Client: The site on KLTH0D06072p, from Lachancea, poses a mixed chemical problem: a strand edge offers backbone hydrogen bonds, while nearby helices present greasy side chains among charged ones.

The target is: MDTALAQLILDDNEKLGTLIFALGETARHYFEHQLSSSAGTMSSVRASTNSRCNIKVLFLNKLQYLFMYLTKLEGEGNGQELGLTNLIIYGLDEALELVDDKLSIAQTRLANLIFNVAFKVRARHRVEVQFISSKDDVHDNLNRLEQYWQEVC

The starting minibinder, of 67 residues, is: MKEIESTNGFLKFYEDDEDSIEENIRWILEQFERRLRRLLEDPDGTEEEIRRLERRREEWIEIVENA

Modelled complex:
Amino acid sequence: MDTALAQLILDDNEKLGTLIFALGETARHYFEHQLSSSAGTMSSVRASTNSRCNIKVLFLNKLQYLFMYLTKLEGEGNGQELGLTNLIIYGLDEALELVDDKLSIAQTRLANLIFNVAFKVRARHRVEVQFISSKDDVHDNLNRLEQYWQEVC
Amino acid sequence: MKEIESTNGFLKFYEDDEDSIEENIRWILEQFERRLRRLLEDPDGTEEEIRRLERRREEWIEIVENA
Repeated sequence: MDTALAQLILDDNEKLGTLIFALGETARHYFEHQLSSSAGTMSSVRASTNSRCNIKVLFLNKLQYLFMYLTKLEGEGNGQELGLTNLIIYGLDEALELVDDKLSIAQTRLANLIFNVAFKVRARHRVEVQFISSKDDVHDNLNRLEQYWQEVC
Repeated sequence: MKEIESTNGFLKFYEDDEDSIEENIRWILEQFERRLRRLLEDPDGTEEEIRRLERRREEWIEIVENA
């Protein structure tokens, strides 16, 4: 997450809108506690200048509400009128409650629906879409689902 | 969604509230109904497209309203 924020802050294309969906407790802890102690990771002057009005974090407690919001974004009008250029989904791995890269049938269904609508938002509104893990574990099966939808949308 | 206090000056934090969730659900269901109505009124609309949209709506309701 640090690398993605650093890139957004250092990008001189001001007026870019970023929306971050923060899913689960690890993602919330990152934004509320860990990021505020990382003053040496980003220039404080440049960070204040570039992020003053254009980086929004929405904390979600239910993964089904992520799907609701993505459906709304897909159905809205011109993405350029929304001022949104970057969409980041942080902590899907934790929110799916993955154990050893295993997905139940219900978890797989929900993951596919989320990836499908997220990459349709990208295609329709020309919004960059990123999924960032909040756990250190490697999620090969989840990464394969993401790659599939990124390619077919 | 409602804004909450942020400890960082470069981020704005938001959370859901139940009224915003209900409003968004209602709006999305209205969009499904509008799309279904357009397909039913379109002389080129196919039964397959109508059934697919109805299945998509039912699936969306199942996932979102049971959250």

Consultant: All structures here, and all judgments of stronger, weaker or unchanged binding, are computed rather than measured. Each trial makes replacements in the baseline, the best binder so far, and is compared with it.

Client: The first trial puts tyrosine in place of loop residue Met1, which touches target Leu58, and valine in place of strand residue Tyr14, which lies against target Lys56 and Leu58. Is that affinity-enhancing, affinity-reducing or neutral?

Consultant: Affinity-reducing, by prediction. Tyr1 adds target Tyr69 and Val14 keeps the strand's contacts, but binder Glu15 leaves target Phe59. Valine may cover the strand less fully, though either replacement could be responsible.

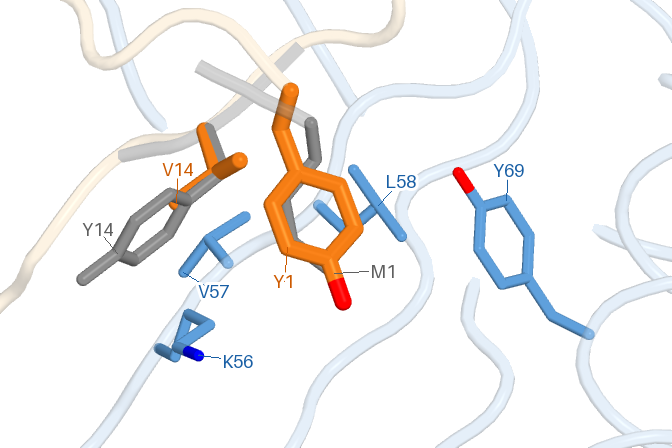
Valine in place of Tyr14 and tyrosine in place of Met1, with old side chains gray, new ones orange, and target Lys56, Leu58 and Tyr69 blue. Here and below, any dashes link polar atoms that lie close in one sampled model; some don't hold up in repeat predictions, and the text doesn't count them.

Client: In the binder's loop, Phe10 touches target Ile9 and Met42, and Leu11 touches target Phe31 and Ile55. True or false: glutamine in place of Phe10 with valine in place of Leu11 strengthens binding.

Consultant: False; predicted binding is essentially unchanged, so the baseline stays. Gln10 hydrogen-bonds to the backbone of target Ala47, and Val11 keeps only Ile55. The bulky loop pair seems dispensable.

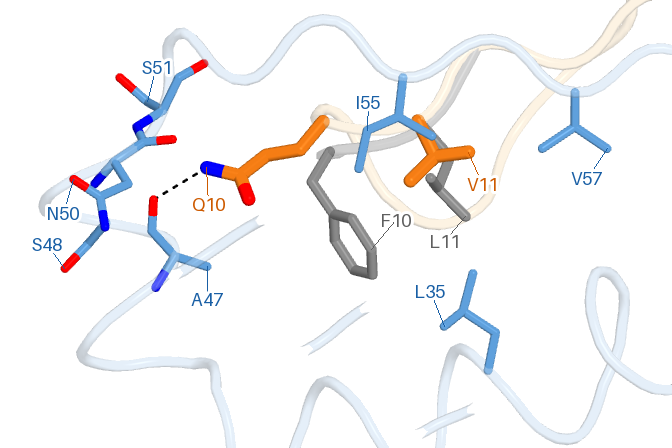
Glutamine in place of Phe10 and valine in place of Leu11, near target Ala47 and Ile55.

Client: What's the verdict on asparagine in place of Phe10, alanine in place of Leu11, and valine in place of Ile28, which meets target Met68 and Lys72 from the first helix?

Consultant: Favorable: stronger predicted binding, and all three enter the baseline. Asn10 only grazes the target, Ala11 keeps target Ile55, and Val28 keeps Lys72. Smaller side chains may ease the fit, but the contacts don't explain the gain or single out a replacement.

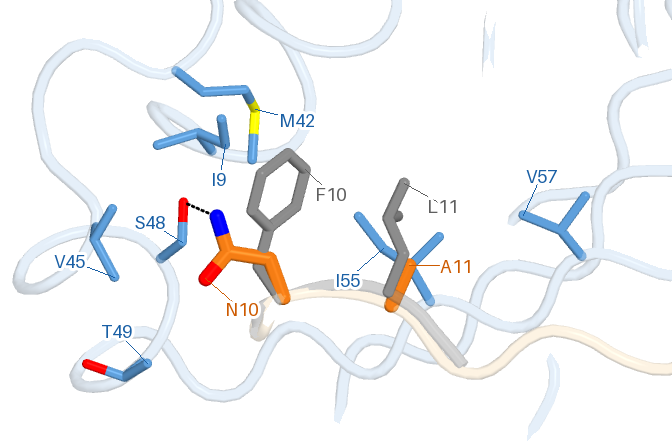
Asparagine in place of Phe10 and alanine in place of Leu11, near target Ile9, Met42, Val45 and Ile55.

Client: Asn24, in the binder's first helix, touches target Met68 and hydrogen-bonds to Tyr69 and Lys72. Tell me whether threonine in place of Asn24 affects binding.

Consultant: It seems to: modelled binding improves, and Thr24 is carried forward. It rests against all three target residues without those hydrogen bonds, suggesting that a compact fit matters more here.

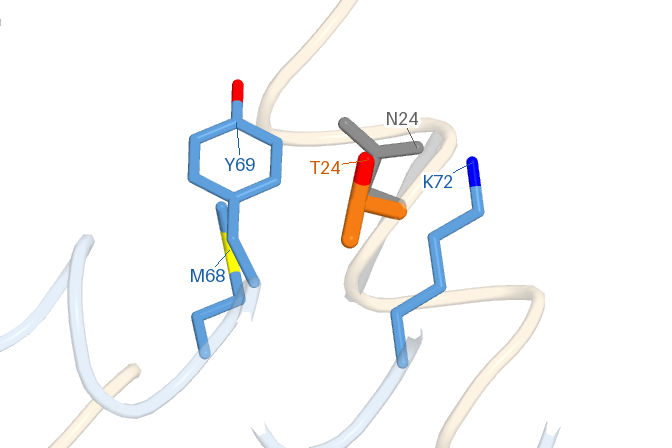
Threonine in place of Asn24, beside target Met68, Tyr69 and Lys72.

Client: For my report, what is the expected effect of tyrosine in place of Asn8, a loop residue touching target Ser36?

Consultant: Expected to have no real effect, so it isn't kept. Tyr8 lies against target Leu35 instead, apparently an even trade.

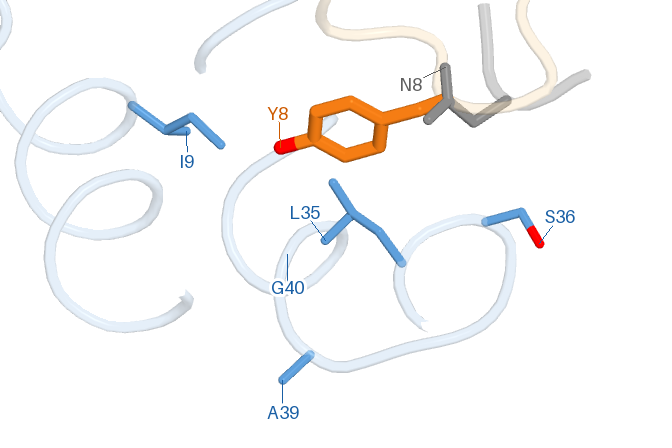
Tyrosine in place of Asn8, near target Leu35 and Ser36.

Client: Binder Ala11 touches target Ile55, and strand residue Lys12 pairs its backbone with target Ile55 and Val57. Classify methionine in place of Ala11 with valine in place of Lys12.

Consultant: Neutral in the predictions; neither is adopted. Met11 adds target Phe31, Val12 preserves the pairing, and binder Asn10 gains a backbone bond to Ile55. Pairing through the backbone probably explains the tolerance at position 12.

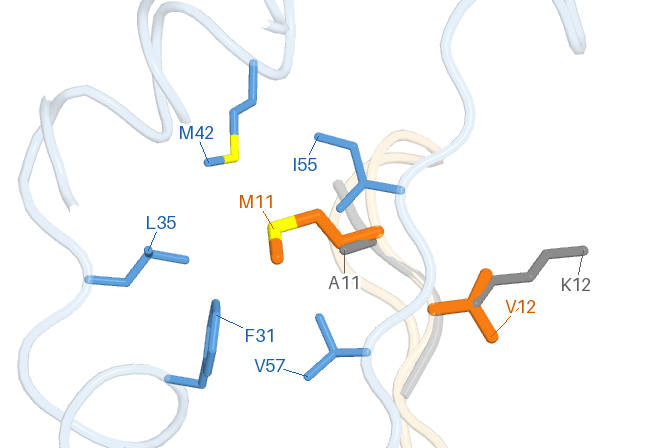
Methionine in place of Ala11 and valine in place of Lys12, near target Phe31, Ile55 and Val57.

Client: Binder Tyr14 pairs with target Val57 and Phe59. In the second helix, Glu59 forms a salt bridge with target Arg109, while Trp60 covers target Phe67, Met68 and Thr71. True or false: glutamine in place of Tyr14, methionine in place of Glu59 and leucine in place of Trp60 strengthen binding.

Consultant: False; predicted binding gets far weaker, and no reliable binding arrangement emerges. Removing two aromatic side chains may strip away too much packing, though the blame can't be divided.

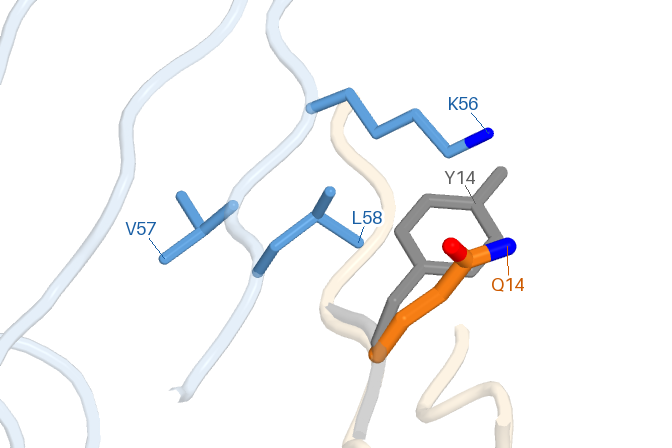
Glutamine in place of Tyr14, with target Lys56, Val57 and Leu58.

Client: Binder Asn8 touches target Ser36, strand residue Phe13 sits among target Phe31, Val57 and Phe59, and Val28 meets target Thr71 and Lys72. What's the verdict on arginine in place of Asn8, tryptophan in place of Phe13 and phenylalanine in place of Val28?

Consultant: Unfavorable: much weaker predicted binding. The binder can't be placed with confidence, so crowding by the larger rings is only a possible cause.

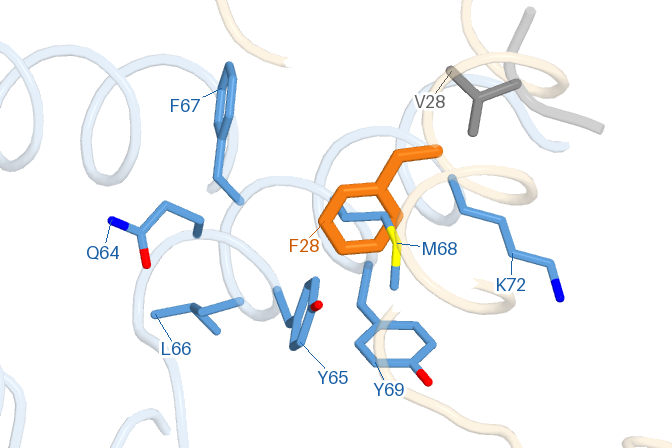
Phenylalanine in place of Val28, with the variant laid onto the earlier pose, near target Met68, Tyr69 and Lys72.

Client: In the binder's loops, Asn10 grazes target Met42, while Asp16 touches target Leu60 and hydrogen-bonds to Tyr69. Tell me whether leucine in place of Asn10 with arginine in place of Asp16 affects binding.

Consultant: It seems to: computed binding weakens. Leu10 reaches target Ile9 and Leu35, Arg16 exchanges Tyr69 for target Tyr65, and binder Ser20 bonds to Tyr69 instead. The long cation may fit poorly, or renewed bulk at position 10 may cost something.

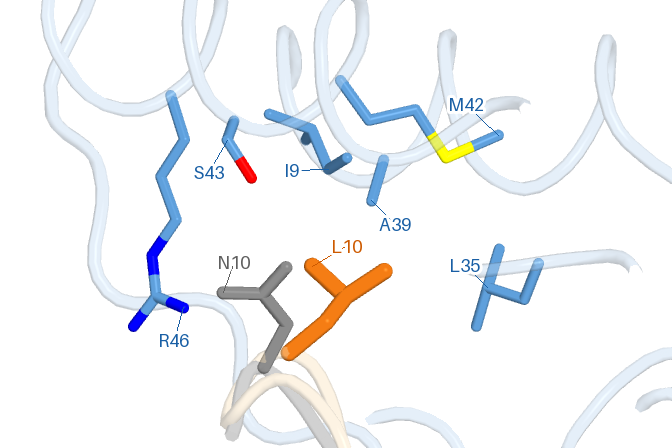
Leucine in place of Asn10, near target Ile9, Leu35 and Met42.

Client: On the binder's second helix, Arg56 and Glu62 form salt bridges with target Glu74 and Arg109, respectively. Briefly, what is the expected effect of glutamine in place of Arg56 with isoleucine in place of Glu62?

Consultant: Expected to leave binding about the same, and the baseline stands. Neither new residue holds a contact, and binder Glu59 leaves target Leu113. These bridges may be worth little because water competes for the charges.

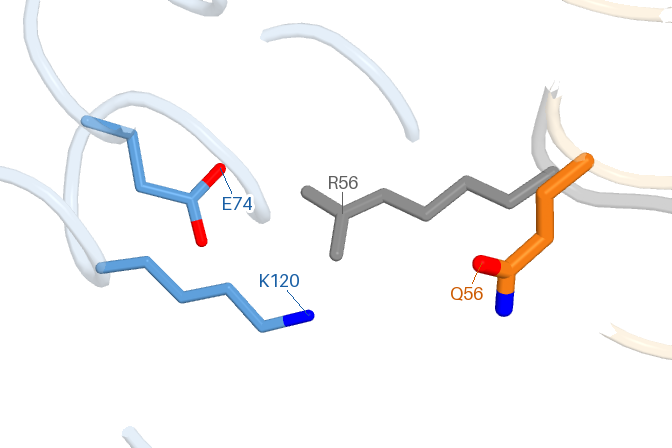
Glutamine in place of Arg56, near target Glu74 and Lys120.

Client: Binder Met1 touches target Leu58 and Tyr69, Asn8 touches target Ser36, and Ala11 touches target Ile55. Classify arginine in place of Met1, isoleucine in place of Asn8 and asparagine in place of Ala11.

Consultant: Strongly affinity-reducing, as modelled. Ile8 finds target Leu35, but Arg1 and Asn11 make no lasting contact. The binder shifts, and its Ile4, Asp16 and Trp27 lose packing too. Polar groups at two nonpolar contacts plausibly unseat it.

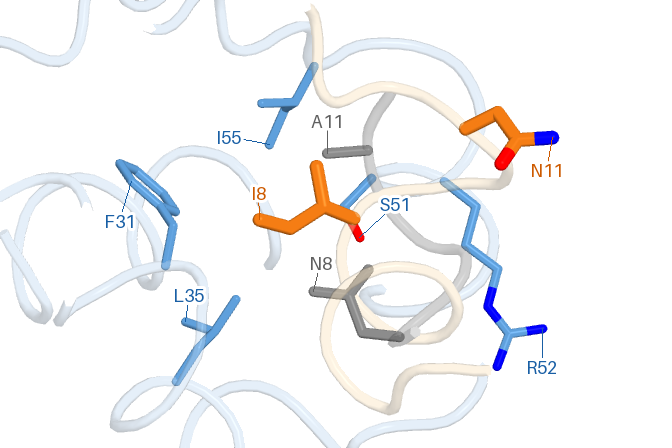
Isoleucine in place of Asn8 and asparagine in place of Ala11, with the old binder laid onto the new pose, near target Leu35 and Ile55.

Client: Binder Arg56 bridges to target Glu74 but also lies near the target's positive Lys120. Does leucine in place of Arg56 affect binding?

Consultant: It doesn't appear to in the predictions, so Arg56 stays. Leu56 has no steady partner; losing an attraction and a repulsion together may cancel out.

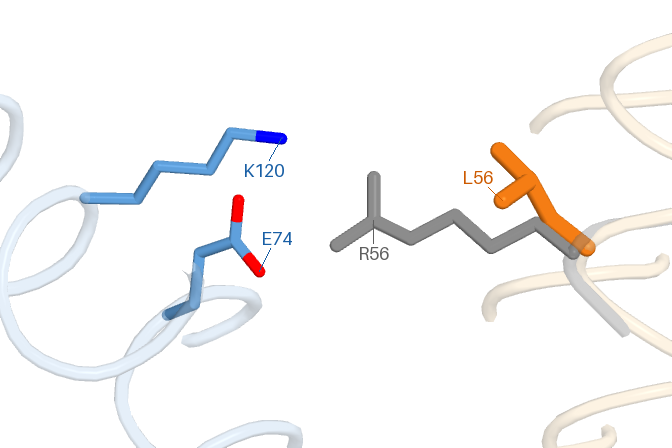
Leucine in place of Arg56, near target Glu74 and Lys120.

Client: What is the expected effect of valine in place of Asp16, the loop residue that touches target Leu60 and hydrogen-bonds to Tyr69?

Consultant: Expected to have little effect, and it isn't retained. Val16 lies against both residues, while binder Ser20 supplies a hydrogen bond to Tyr69. A negative charge seems unnecessary here.

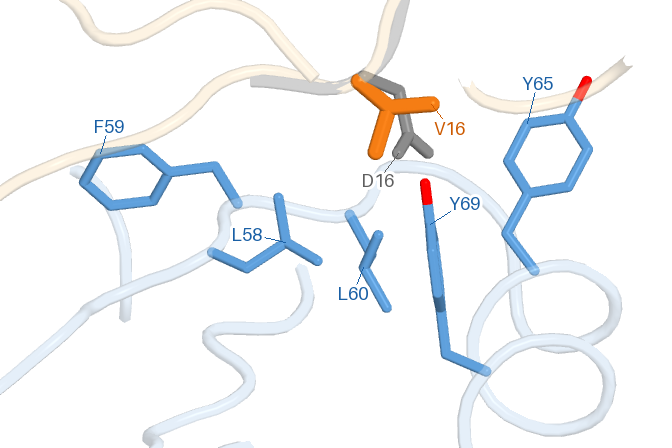
Valine in place of Asp16, near target Leu60, Tyr65 and Tyr69.

Client: In the binder's helices, Ser20 brushes target Tyr69, Ile21 meets target Tyr65 and Met68, and Ile63 meets target Gln64 and Phe67. Classify arginine in place of Ser20, threonine in place of Ile21 and alanine in place of Ile63.

Consultant: Predicted to be sharply affinity-reducing, with no dependable complex to inspect. Losing both isoleucines probably weakens the nonpolar face of each helix, though the arginine may contribute.

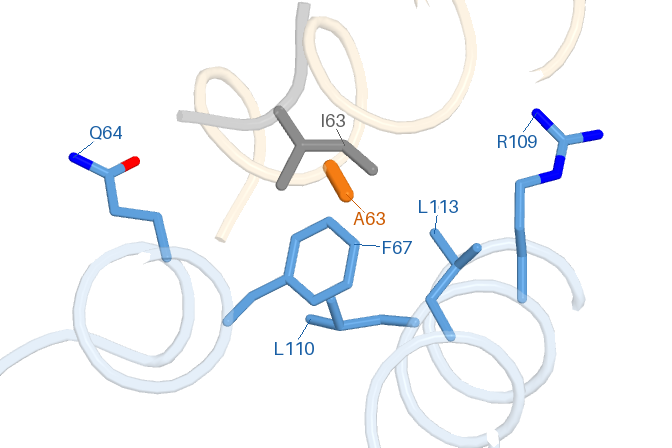
Alanine in place of Ile63, with target Gln64, Phe67 and Leu113.

Client: Binder Glu59 bridges to target Arg109 and touches Leu113. True or false: valine in place of Glu59 strengthens binding.

Consultant: False; computed binding is essentially unchanged, as is the baseline. Val59 keeps Leu113, which binder Ile63 now also reaches. That packing may offset the lost bridge.

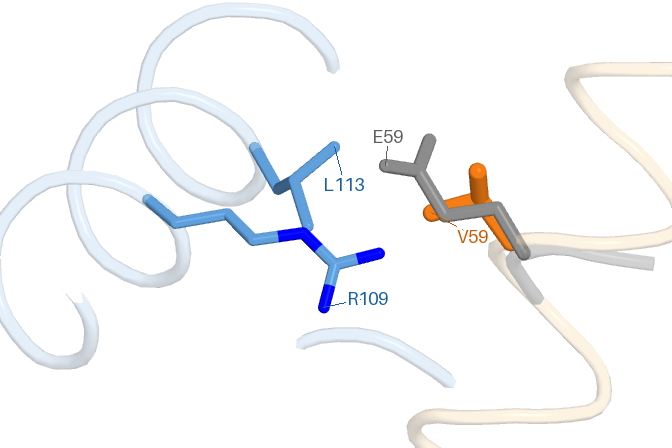
Valine in place of Glu59, beside target Arg109 and Leu113.

Client: What's the verdict on proline in place of that same Glu59, with glycine in place of Ile21, which rests on target Tyr65 and Met68?

Consultant: Unfavorable: far weaker predicted binding. Gly21 scarcely reaches its partners, and Pro59 meets target Phe67 and Leu113. The binder shifts, gaining contacts through its Asp16 and Glu18 but losing some through Ala11 and Thr24. Both replacements tend to destabilize helices, which may compound the loss of isoleucine's packing.

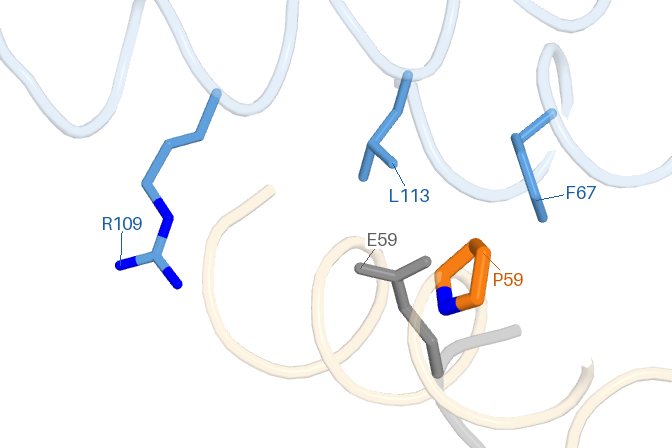
Proline in place of Glu59, near target Phe67, Arg109 and Leu113.

Client: Binder Thr24 sits against target Met68, Tyr69 and Lys72. Tell me whether isoleucine in place of Thr24 affects binding.

Consultant: It seems to: modelled binding weakens greatly. Ile24 touches the same three residues, while binder Asp16 loses packing against Tyr69 and binder Ile63 gains target Leu113. These modest changes hardly explain the drop; the position may need threonine's smaller size or its polarity.

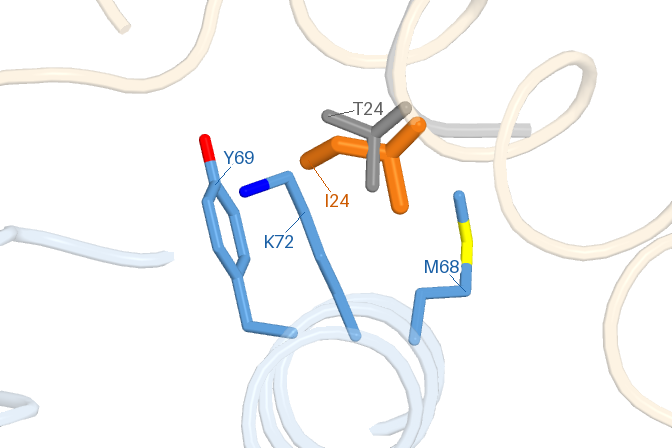
Isoleucine in place of Thr24, beside target Met68, Tyr69 and Lys72.

Client: Binder Met1 touches target Leu58 and Tyr69, while Trp60 covers target Phe67, Met68 and Thr71 and hydrogen-bonds to that threonine. What is the expected effect of proline in place of Met1 with phenylalanine in place of Trp60?

Consultant: Expected to enhance binding, and both join the baseline. Each keeps its packing partners. The hydrogen bond and binder Glu59's salt bridge disappear, but binder Phe32 reaches target Thr71 and Ile63 reaches target Leu113. The smaller ring may let the helices settle closer, although proline's share is unknown.

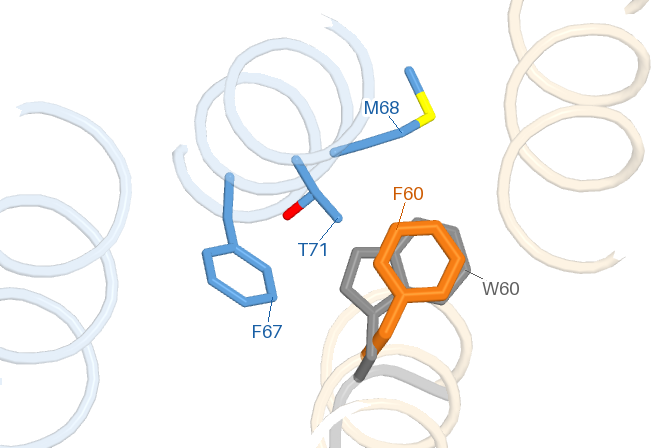
Phenylalanine in place of Trp60, against target Phe67, Met68 and Thr71.

Client: In the binder's second helix, Arg52 has no stable target contact, and Glu59 now just skims target Arg109 and Leu113. Classify aspartate in place of Arg52 with asparagine in place of Glu59.

Consultant: Neutral by prediction, so neither is kept. Asp52 remains unengaged, Asn59 hydrogen-bonds to Arg109 and touches Leu113, and binder Arg35 bridges to target Glu74. Polar contacts here again seem to add little.

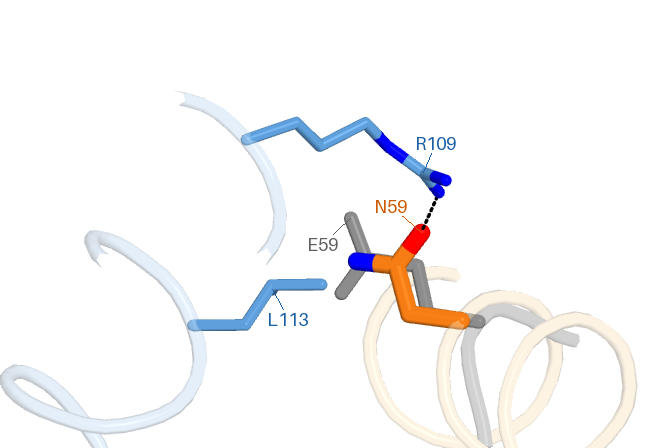
Asparagine in place of Glu59, beside target Arg109 and Leu113.

Client: Which design is best overall?

Consultant: The current baseline, which carries Pro1, Asn10, Ala11, Thr24, Val28 and Phe60. It is predicted to bind far better than the start, with a confidently modelled interface.

Its sequence is: PKEIESTNGNAKFYEDDEDSIEETIRWVLEQFERRLRRLLEDPDGTEEEIRRLERRREEFIEIVENA

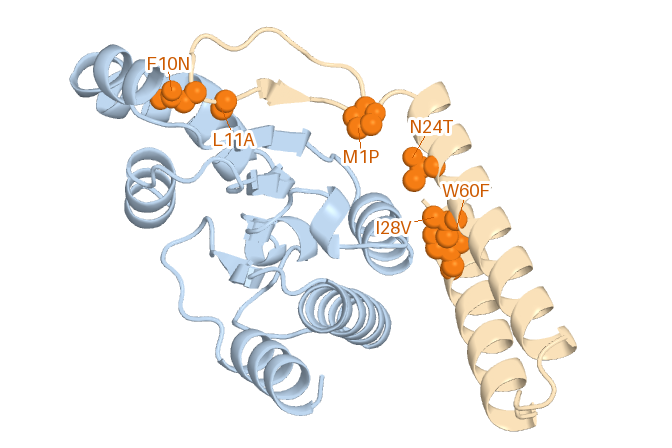
The whole final complex, with the target pale blue, the binder pale orange, and side chains that differ from the start as orange spheres.

Client: What does this target want from a binder?

Consultant: The predictions favor a strand at binder positions 12 to 14 that pairs with target Ile55, Val57 and Phe59, with Phe13 and Tyr14 supplying aromatic cover. They also favor nonpolar helix faces around target Tyr65, Phe67 and Met68: aliphatic Ile21 and Ile63, and an aromatic ring at position 60. Those preferences rest on combined replacements. The clearest single result is at binder position 24, where threonine does better than asparagine and far better than isoleucine.

Modest side chains suffice at binder positions 10, 11 and 28, and the charges at 16, 56, 59 and 62 appear dispensable. The predictions disfavor combinations that put larger rings at 13 and 28, polar residues at 1 and 11, or glycine and proline within the helices.